# An antibody Fv against a Nannocystis pusilla tetratricopeptide repeat protein

The starting design was an antibody Fv modelled against a tetratricopeptide repeat protein from Nannocystis pusilla, possibly a single domain of it.

Target: MFELYVMHARGIGCPEDQELALAWCRRGAEAGNLRAMGNLGGFYATGSGVERDPALALAWYERAAQAGHGRSAATLGTMYATGDCVPRSPERAREWFRAAEALDFDWREMAEAVELDPDEWEADAGDGAPSEG

Starting design: VH: EVQLQESGPSLVKPSQTLSLTCSVTGDSVTSDSWSWIRKFPGNKLEYMGYIRYNGKIYYHPSLKSRISITRDTSKNQYYLQLNSVTTEDTATYYCASKEDIVWGAGTTVTVSS VL: DIVLTQSPATLSVTPGDSVSLSCRASQSVMFLLHWYQQKSHESPRLLIKYATQRESGIPSRFSGSGSGTDFTLSINSVETEDFGMYFCQQDFKRPLTFGGGTKLEIK

All structures and effects on binding were computed, not measured. Numbering is sequential along each chain; H: and L: mark the binder's heavy and light chains, and unprefixed residues are the target's.

The light chain lay across the target's helices, with L:Phe31, L:Leu32 and L:Tyr50 covering an alanine-rich patch around Trp96 and Leu103. CDR-H2 reached Asp104 and the C-terminal tail.

## H:glycine 55 to leucine, H:tyrosine 59 to phenylalanine, L:tyrosine 50 to asparagine, L:arginine 94 to lysine

L:Tyr50 had covered Ala67, Gly68 and Leu103, L:Arg94 had paired with Glu101, and both heavy-chain residues had grazed the tail. In predicted binding, the advantage went to the running best, the starting design. The pose shifted, the salt bridge disappeared, and L:Asn50 only skimmed the patch, probably too small to replace the ring.

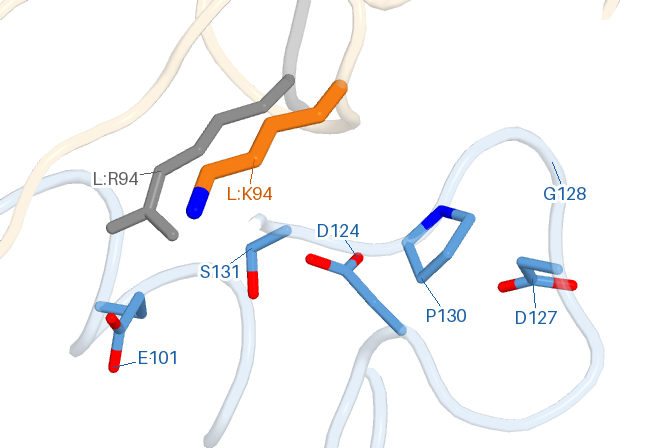
L:arginine 94 to lysine near Glu101 and Asp124, with the old side chain gray, the new orange and target residues blue. Throughout, dashed lines are the polar contacts of just the one model drawn; only those that persist from model to model count as bonds in the text.

## H:serine 33 to asparagine, H:glycine 55 to serine, H:lysine 56 to arginine, L:arginine 94 to glutamate

L:Arg94 had contacted Glu101 and Asp127; the others had brushed Asp104 or the tail. Relative to the running best, the mutant was predicted to be an equivalent binder. L:Glu94 made no lasting contact, suggesting that the salt bridge was dispensable here.

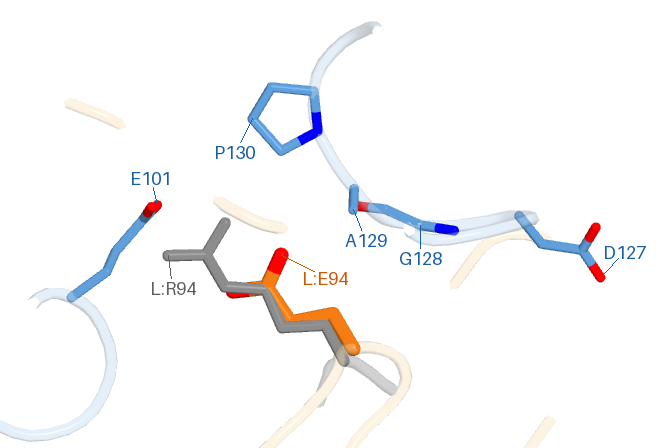
L:arginine 94 to glutamate near Glu101 and Asp127.

## H:tyrosine 59 to phenylalanine, L:phenylalanine 31 to tryptophan

L:Phe31 had rested against Ala65, Gln66 and Trp96, while H:Tyr59 had grazed Ser131. Predicted affinity decreased. H:Phe59 made a backbone hydrogen bond to Asp127 and L:Trp31 kept the same partners, but the pose moved and L:Leu32 left Leu103. The larger ring may have displaced its neighbors.

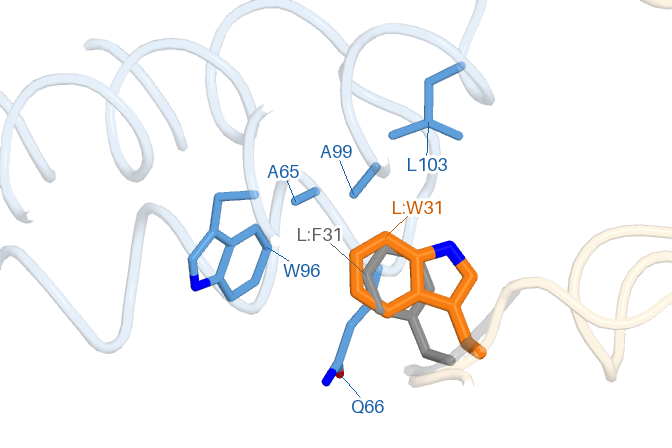
L:phenylalanine 31 to tryptophan near Ala65, Gln66 and Trp96.

## H:glycine 55 to proline, H:isoleucine 57 to leucine

Both residues had touched Gly133, and H:Ile57 had hydrogen-bonded to Ser131. The computed effect on binding was negligible. H:Leu57 kept the bond between backbones, which plausibly did not require isoleucine.

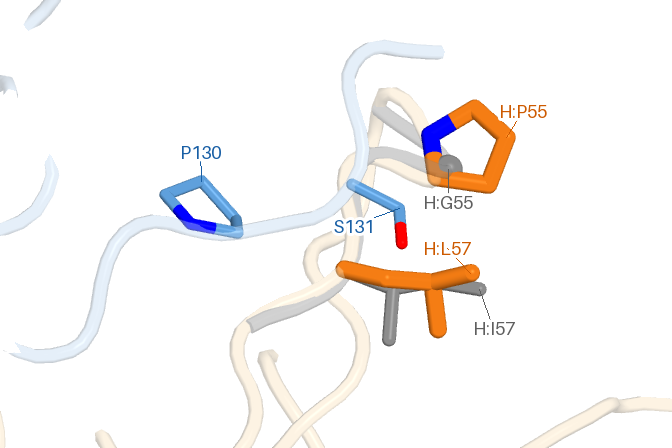
H:glycine 55 to proline and H:isoleucine 57 to leucine near Pro130 and Ser131, with the old binder laid onto the new pose.

## L:phenylalanine 31 to isoleucine, L:tyrosine 50 to leucine

The two rings had covered Ala65 through Gly68, Trp96 and Leu103. The verdict was greatly reduced predicted binding. The mutant could not be placed reliably. Both replacements were hydrophobic, so ring shape probably mattered at one position or both.

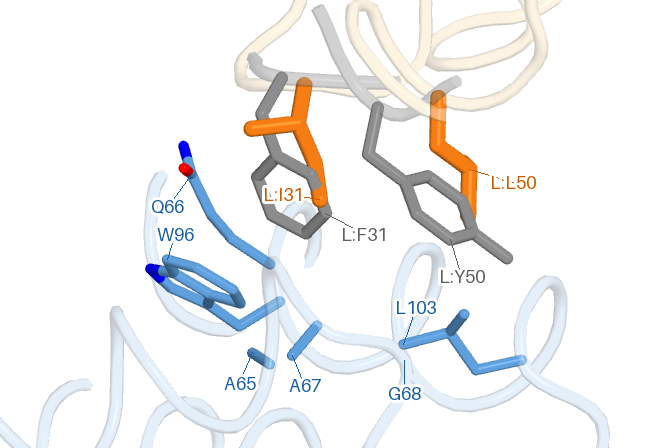
L:phenylalanine 31 to isoleucine and L:tyrosine 50 to leucine near Trp96 and Leu103.

## H:serine 33 to asparagine, H:tyrosine 53 to tryptophan, L:leucine 32 to serine, L:tyrosine 50 to glutamine

The heavy-chain pair had touched Asp104, and the light-chain pair had flanked Leu103. Modelled binding favored the running best by a wide margin. No dependable pose emerged, perhaps because polar side chains suited the nonpolar patch poorly.

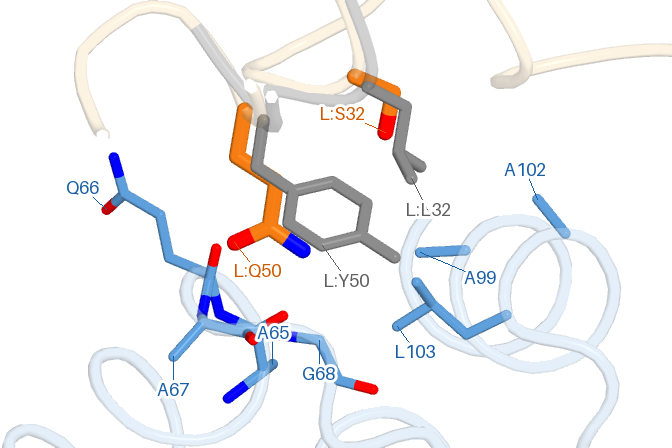
L:leucine 32 to serine and L:tyrosine 50 to glutamine near Ala99 and Leu103, with the mutant laid onto the earlier pose.

## H:lysine 56 to arginine, L:arginine 94 to lysine

H:Lys56 had brushed Ser131, and L:Arg94 had paired with Glu101. The substitutions left a binder expected to match the running best. In a shifted pose, L:Lys94 kept the salt bridge, while H:Arg56 paired with Glu122 but approached Arg108. Attraction and repulsion may have cancelled.

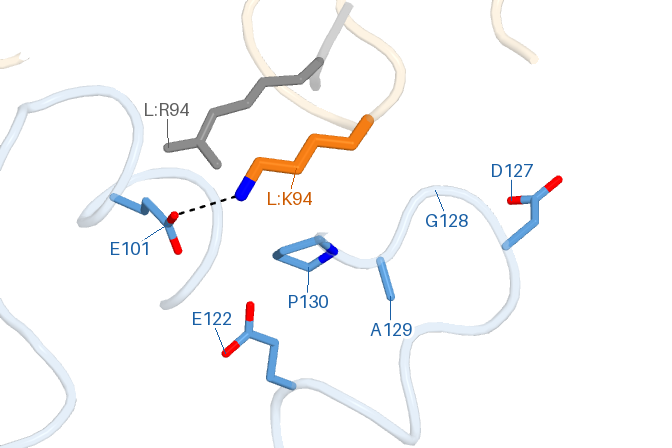
L:arginine 94 to lysine near Glu101 and Glu122.

## H:isoleucine 57 to serine

H:Ile57 had held Ser131 through its backbone and leaned on Gly133. Predicted affinity was maintained. H:Ser57 merely grazed Pro130, implying that those tail contacts had contributed little.

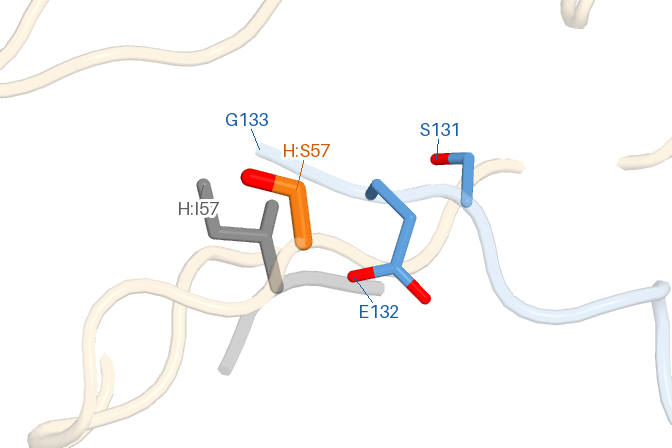
H:isoleucine 57 to serine near Ser131 and Gly133.

## H:tyrosine 58 to leucine, L:methionine 30 to arginine, L:tyrosine 50 to proline, L:threonine 52 to isoleucine

H:Tyr58 had skimmed the tail, L:Met30 had met Glu95 and Trp96, L:Tyr50 had covered Leu103, and L:Thr52 had hydrogen-bonded to Gln66. The predicted effect on binding was strongly unfavorable. The pose was too uncertain to explain this, though lost light-chain packing was plausible.

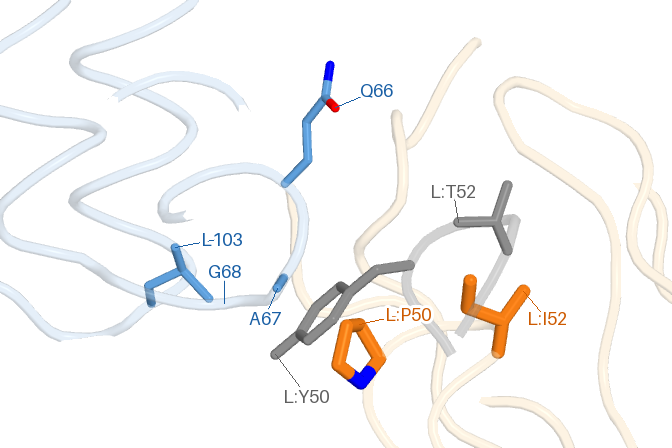
L:tyrosine 50 to proline and L:threonine 52 to isoleucine near Gln66 and Leu103.

## H:glutamate 99 to arginine

H:Glu99, in CDR-H3, had made no stable target contact. The verdict was improved predicted binding, and this mutant became the running best. H:Arg99 formed a salt bridge with Asp104, so reversing the charge probably suited this acidic loop. Elsewhere, H:Tyr58 settled against Asp127, H:Asp32 came near the like-charged Asp104, and H:Ile57 lost a hydrogen bond to Ser131.

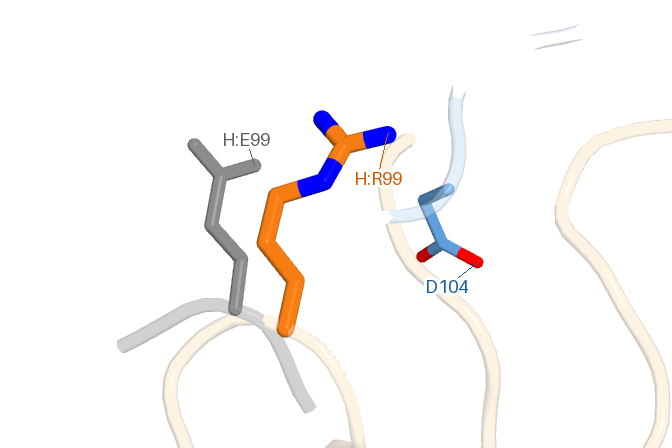
H:glutamate 99 to arginine near Asp104.

## H:lysine 98 to isoleucine, L:leucine 32 to alanine, L:aspartate 91 to leucine, L:arginine 94 to lysine

H:Lys98 had hydrogen-bonded to the backbone of Ala102, a residue L:Asp91 grazed. L:Leu32 had covered Ala99, Ala102 and Leu103, and L:Arg94 had paired with Glu101. The running best held the advantage in predicted binding. The pose shifted, with H:Ile98 against Asp104, L:Leu91 against Ala102 and the salt bridge intact. L:Ala32 hardly reached the helix, the likeliest cost.

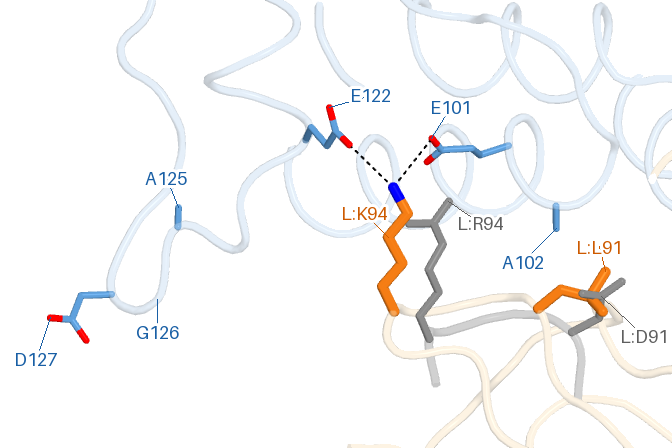
L:aspartate 91 to leucine and L:arginine 94 to lysine near Glu101 and Ala102.

## L:phenylalanine 31 to arginine, L:aspartate 91 to glutamate

L:Phe31 had sat against Ala65, Gln66 and Trp96, with L:Asp91 beside Ala102. Relative to the running best, this was a far poorer predicted binder. It had no reliable pose; a charge on the nonpolar patch may have been responsible.

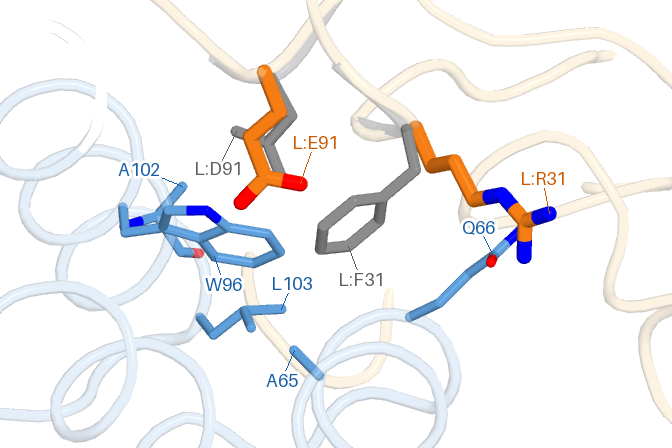
L:phenylalanine 31 to arginine and L:aspartate 91 to glutamate near Trp96 and Ala102, with the mutant laid onto the earlier pose.

## H:serine 33 to lysine, H:arginine 52 to phenylalanine, H:tyrosine 58 to tryptophan, L:phenylalanine 31 to tyrosine

In the running best, H:Ser33 had hydrogen-bonded to Asp104, H:Arg52 and H:Tyr58 had engaged Glu101, and L:Phe31 had touched Trp96. Computed affinity fell sharply. Four bulkier side chains may have crowded the interface, but no trustworthy pose confirmed it.

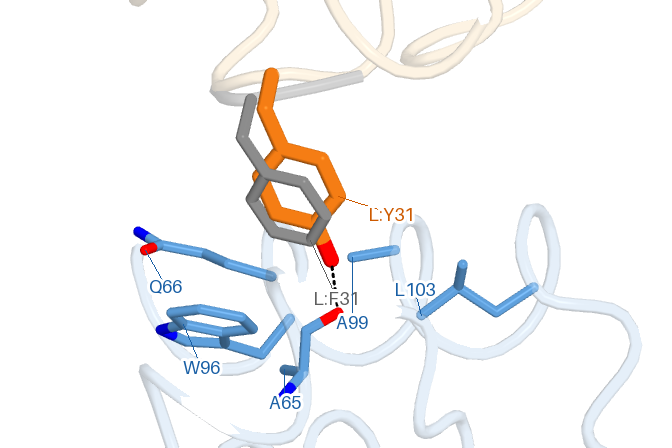
L:phenylalanine 31 to tyrosine near Ala65 and Trp96.

## H:serine 33 to aspartate, H:tyrosine 58 to lysine

H:Ser33 had hydrogen-bonded to Asp104, and H:Tyr58 to Glu101. The modelled effect on binding was unfavorable. Both bonds vanished and H:Tyr53 left Asp104, which may have repelled the new aspartate.

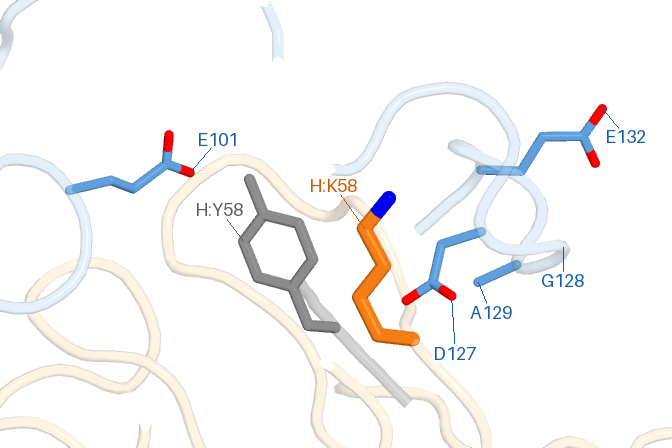
H:tyrosine 58 to lysine near Glu101 and Asp127.

## H:tyrosine 53 to methionine, L:leucine 32 to tyrosine

H:Tyr53 had leaned on Asp104, and L:Leu32 on Ala99, Ala102 and Leu103. The prediction was reduced binding. H:Met53 lost contact, while L:Tyr32 hydrogen-bonded to the backbone of Ala65 and L:Phe31 left that residue. The new bond apparently did not repay the lost packing.

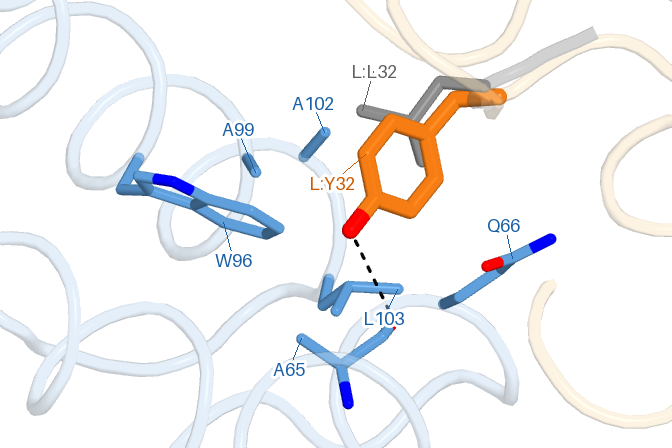
L:leucine 32 to tyrosine near Ala65, Ala99 and Leu103.

## H:arginine 52 to glutamine, L:phenylalanine 92 to tyrosine

H:Arg52 had formed a salt bridge with Glu101, and L:Phe92 had rested on Glu95 and Arg98. The advantage in predicted binding went to the mutant, which became the running best. H:Gln52 only brushed Glu101 and Asp104, and L:Tyr92 retained Arg98. These sparser contacts did not explain the gain.

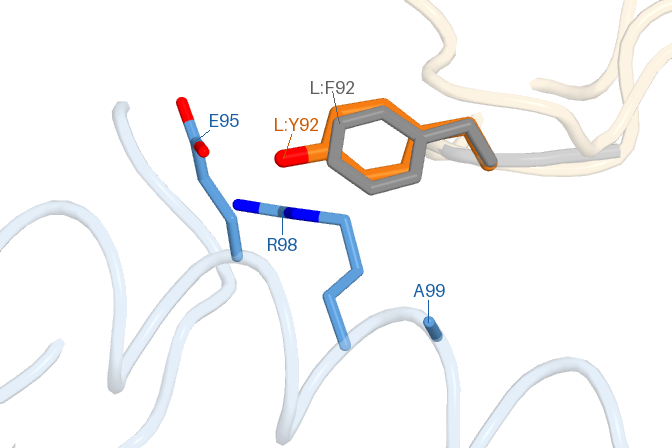
L:phenylalanine 92 to tyrosine near Glu95 and Arg98.

## H:lysine 56 to arginine, H:isoleucine 57 to threonine, H:lysine 98 to isoleucine, L:aspartate 91 to leucine

H:Lys56 and H:Ile57 had no lasting contacts by then; H:Lys98 had hydrogen-bonded to Ala102, and L:Asp91 had grazed it. The mutant was predicted to be a better binder and became the running best. H:Arg56 lay along Pro130 and Ser131 and paired with Glu132, despite nearby Arg108. H:Thr57 bonded to Ser131 backbone to backbone, H:Ile98 met Asp104, and L:Leu91 covered Ala102.

A firmer hold on the tail and nonpolar cover for Ala102 may both have helped, though neither was isolated. H:Ile98 and L:Leu91 had also appeared in the poorer mutant containing L:Ala32, which added suspicion to that alanine.

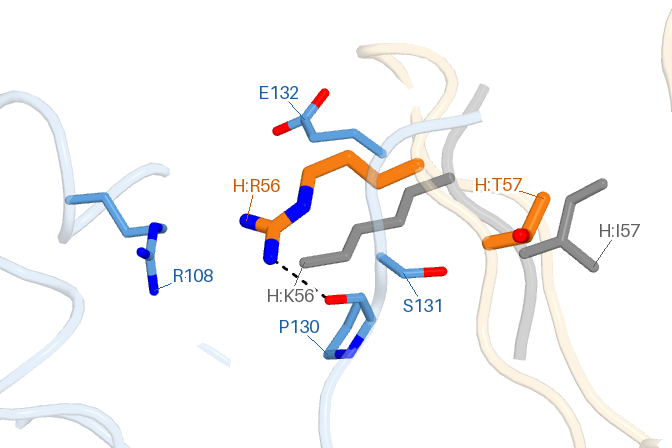
H:lysine 56 to arginine and H:isoleucine 57 to threonine near Arg108, Pro130, Ser131 and Glu132.

## The final design and what the target favored

The last mutant was the overall best, with far better predicted binding than the start. It carried H:Gln52, H:Arg56, H:Thr57, H:Ile98, H:Arg99, L:Leu91 and L:Tyr92.

Final design: VH: EVQLQESGPSLVKPSQTLSLTCSVTGDSVTSDSWSWIRKFPGNKLEYMGYIQYNGRTYYHPSLKSRISITRDTSKNQYYLQLNSVTTEDTATYYCASIRDIVWGAGTTVTVSS VL: DIVLTQSPATLSVTPGDSVSLSCRASQSVMFLLHWYQQKSHESPRLLIKYATQRESGIPSRFSGSGSGTDFTLSINSVETEDFGMYFCQQLYKRPLTFGGGTKLEIK

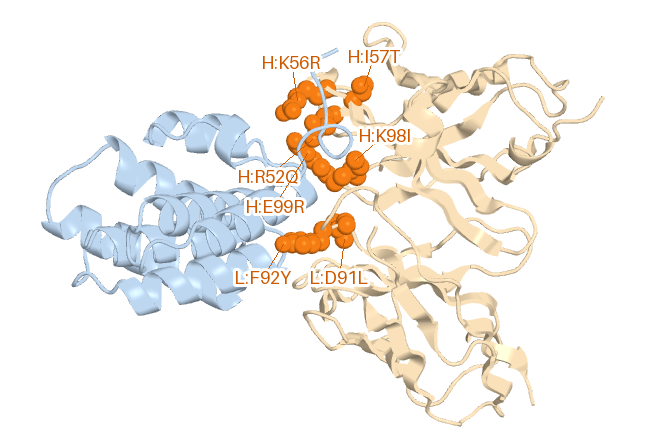
The final complex, with the target pale blue, the binder pale orange and side chains that differ from the start as orange spheres.

The predictions favored keeping the rings of L:Phe31 and L:Tyr50 and the mid-sized hydrophobic L:Leu32 on the helical patch. Every mutant altering one fared worse, whether the replacement was smaller, larger or charged, although each carried other substitutions too.

Beside Asp104, they favored positively charged H:Arg99, the only gain traced to one substitution, and disfavored mutants replacing H:Tyr53 or, near Glu101, H:Tyr58. Polar H:Gln52 with aromatic L:Tyr92 was supported only as a pair, and nonpolar H:Ile98 and L:Leu91 only together with the tail-facing H:Arg56 and H:Thr57. The sites of H:Gly55, H:Ile57 and L:Arg94 tolerated change. Overall, the predictions favored building contacts around the acidic loop and tail, while avoiding added negative charge near Asp104 and any disturbance of the light chain's hydrophobic packing.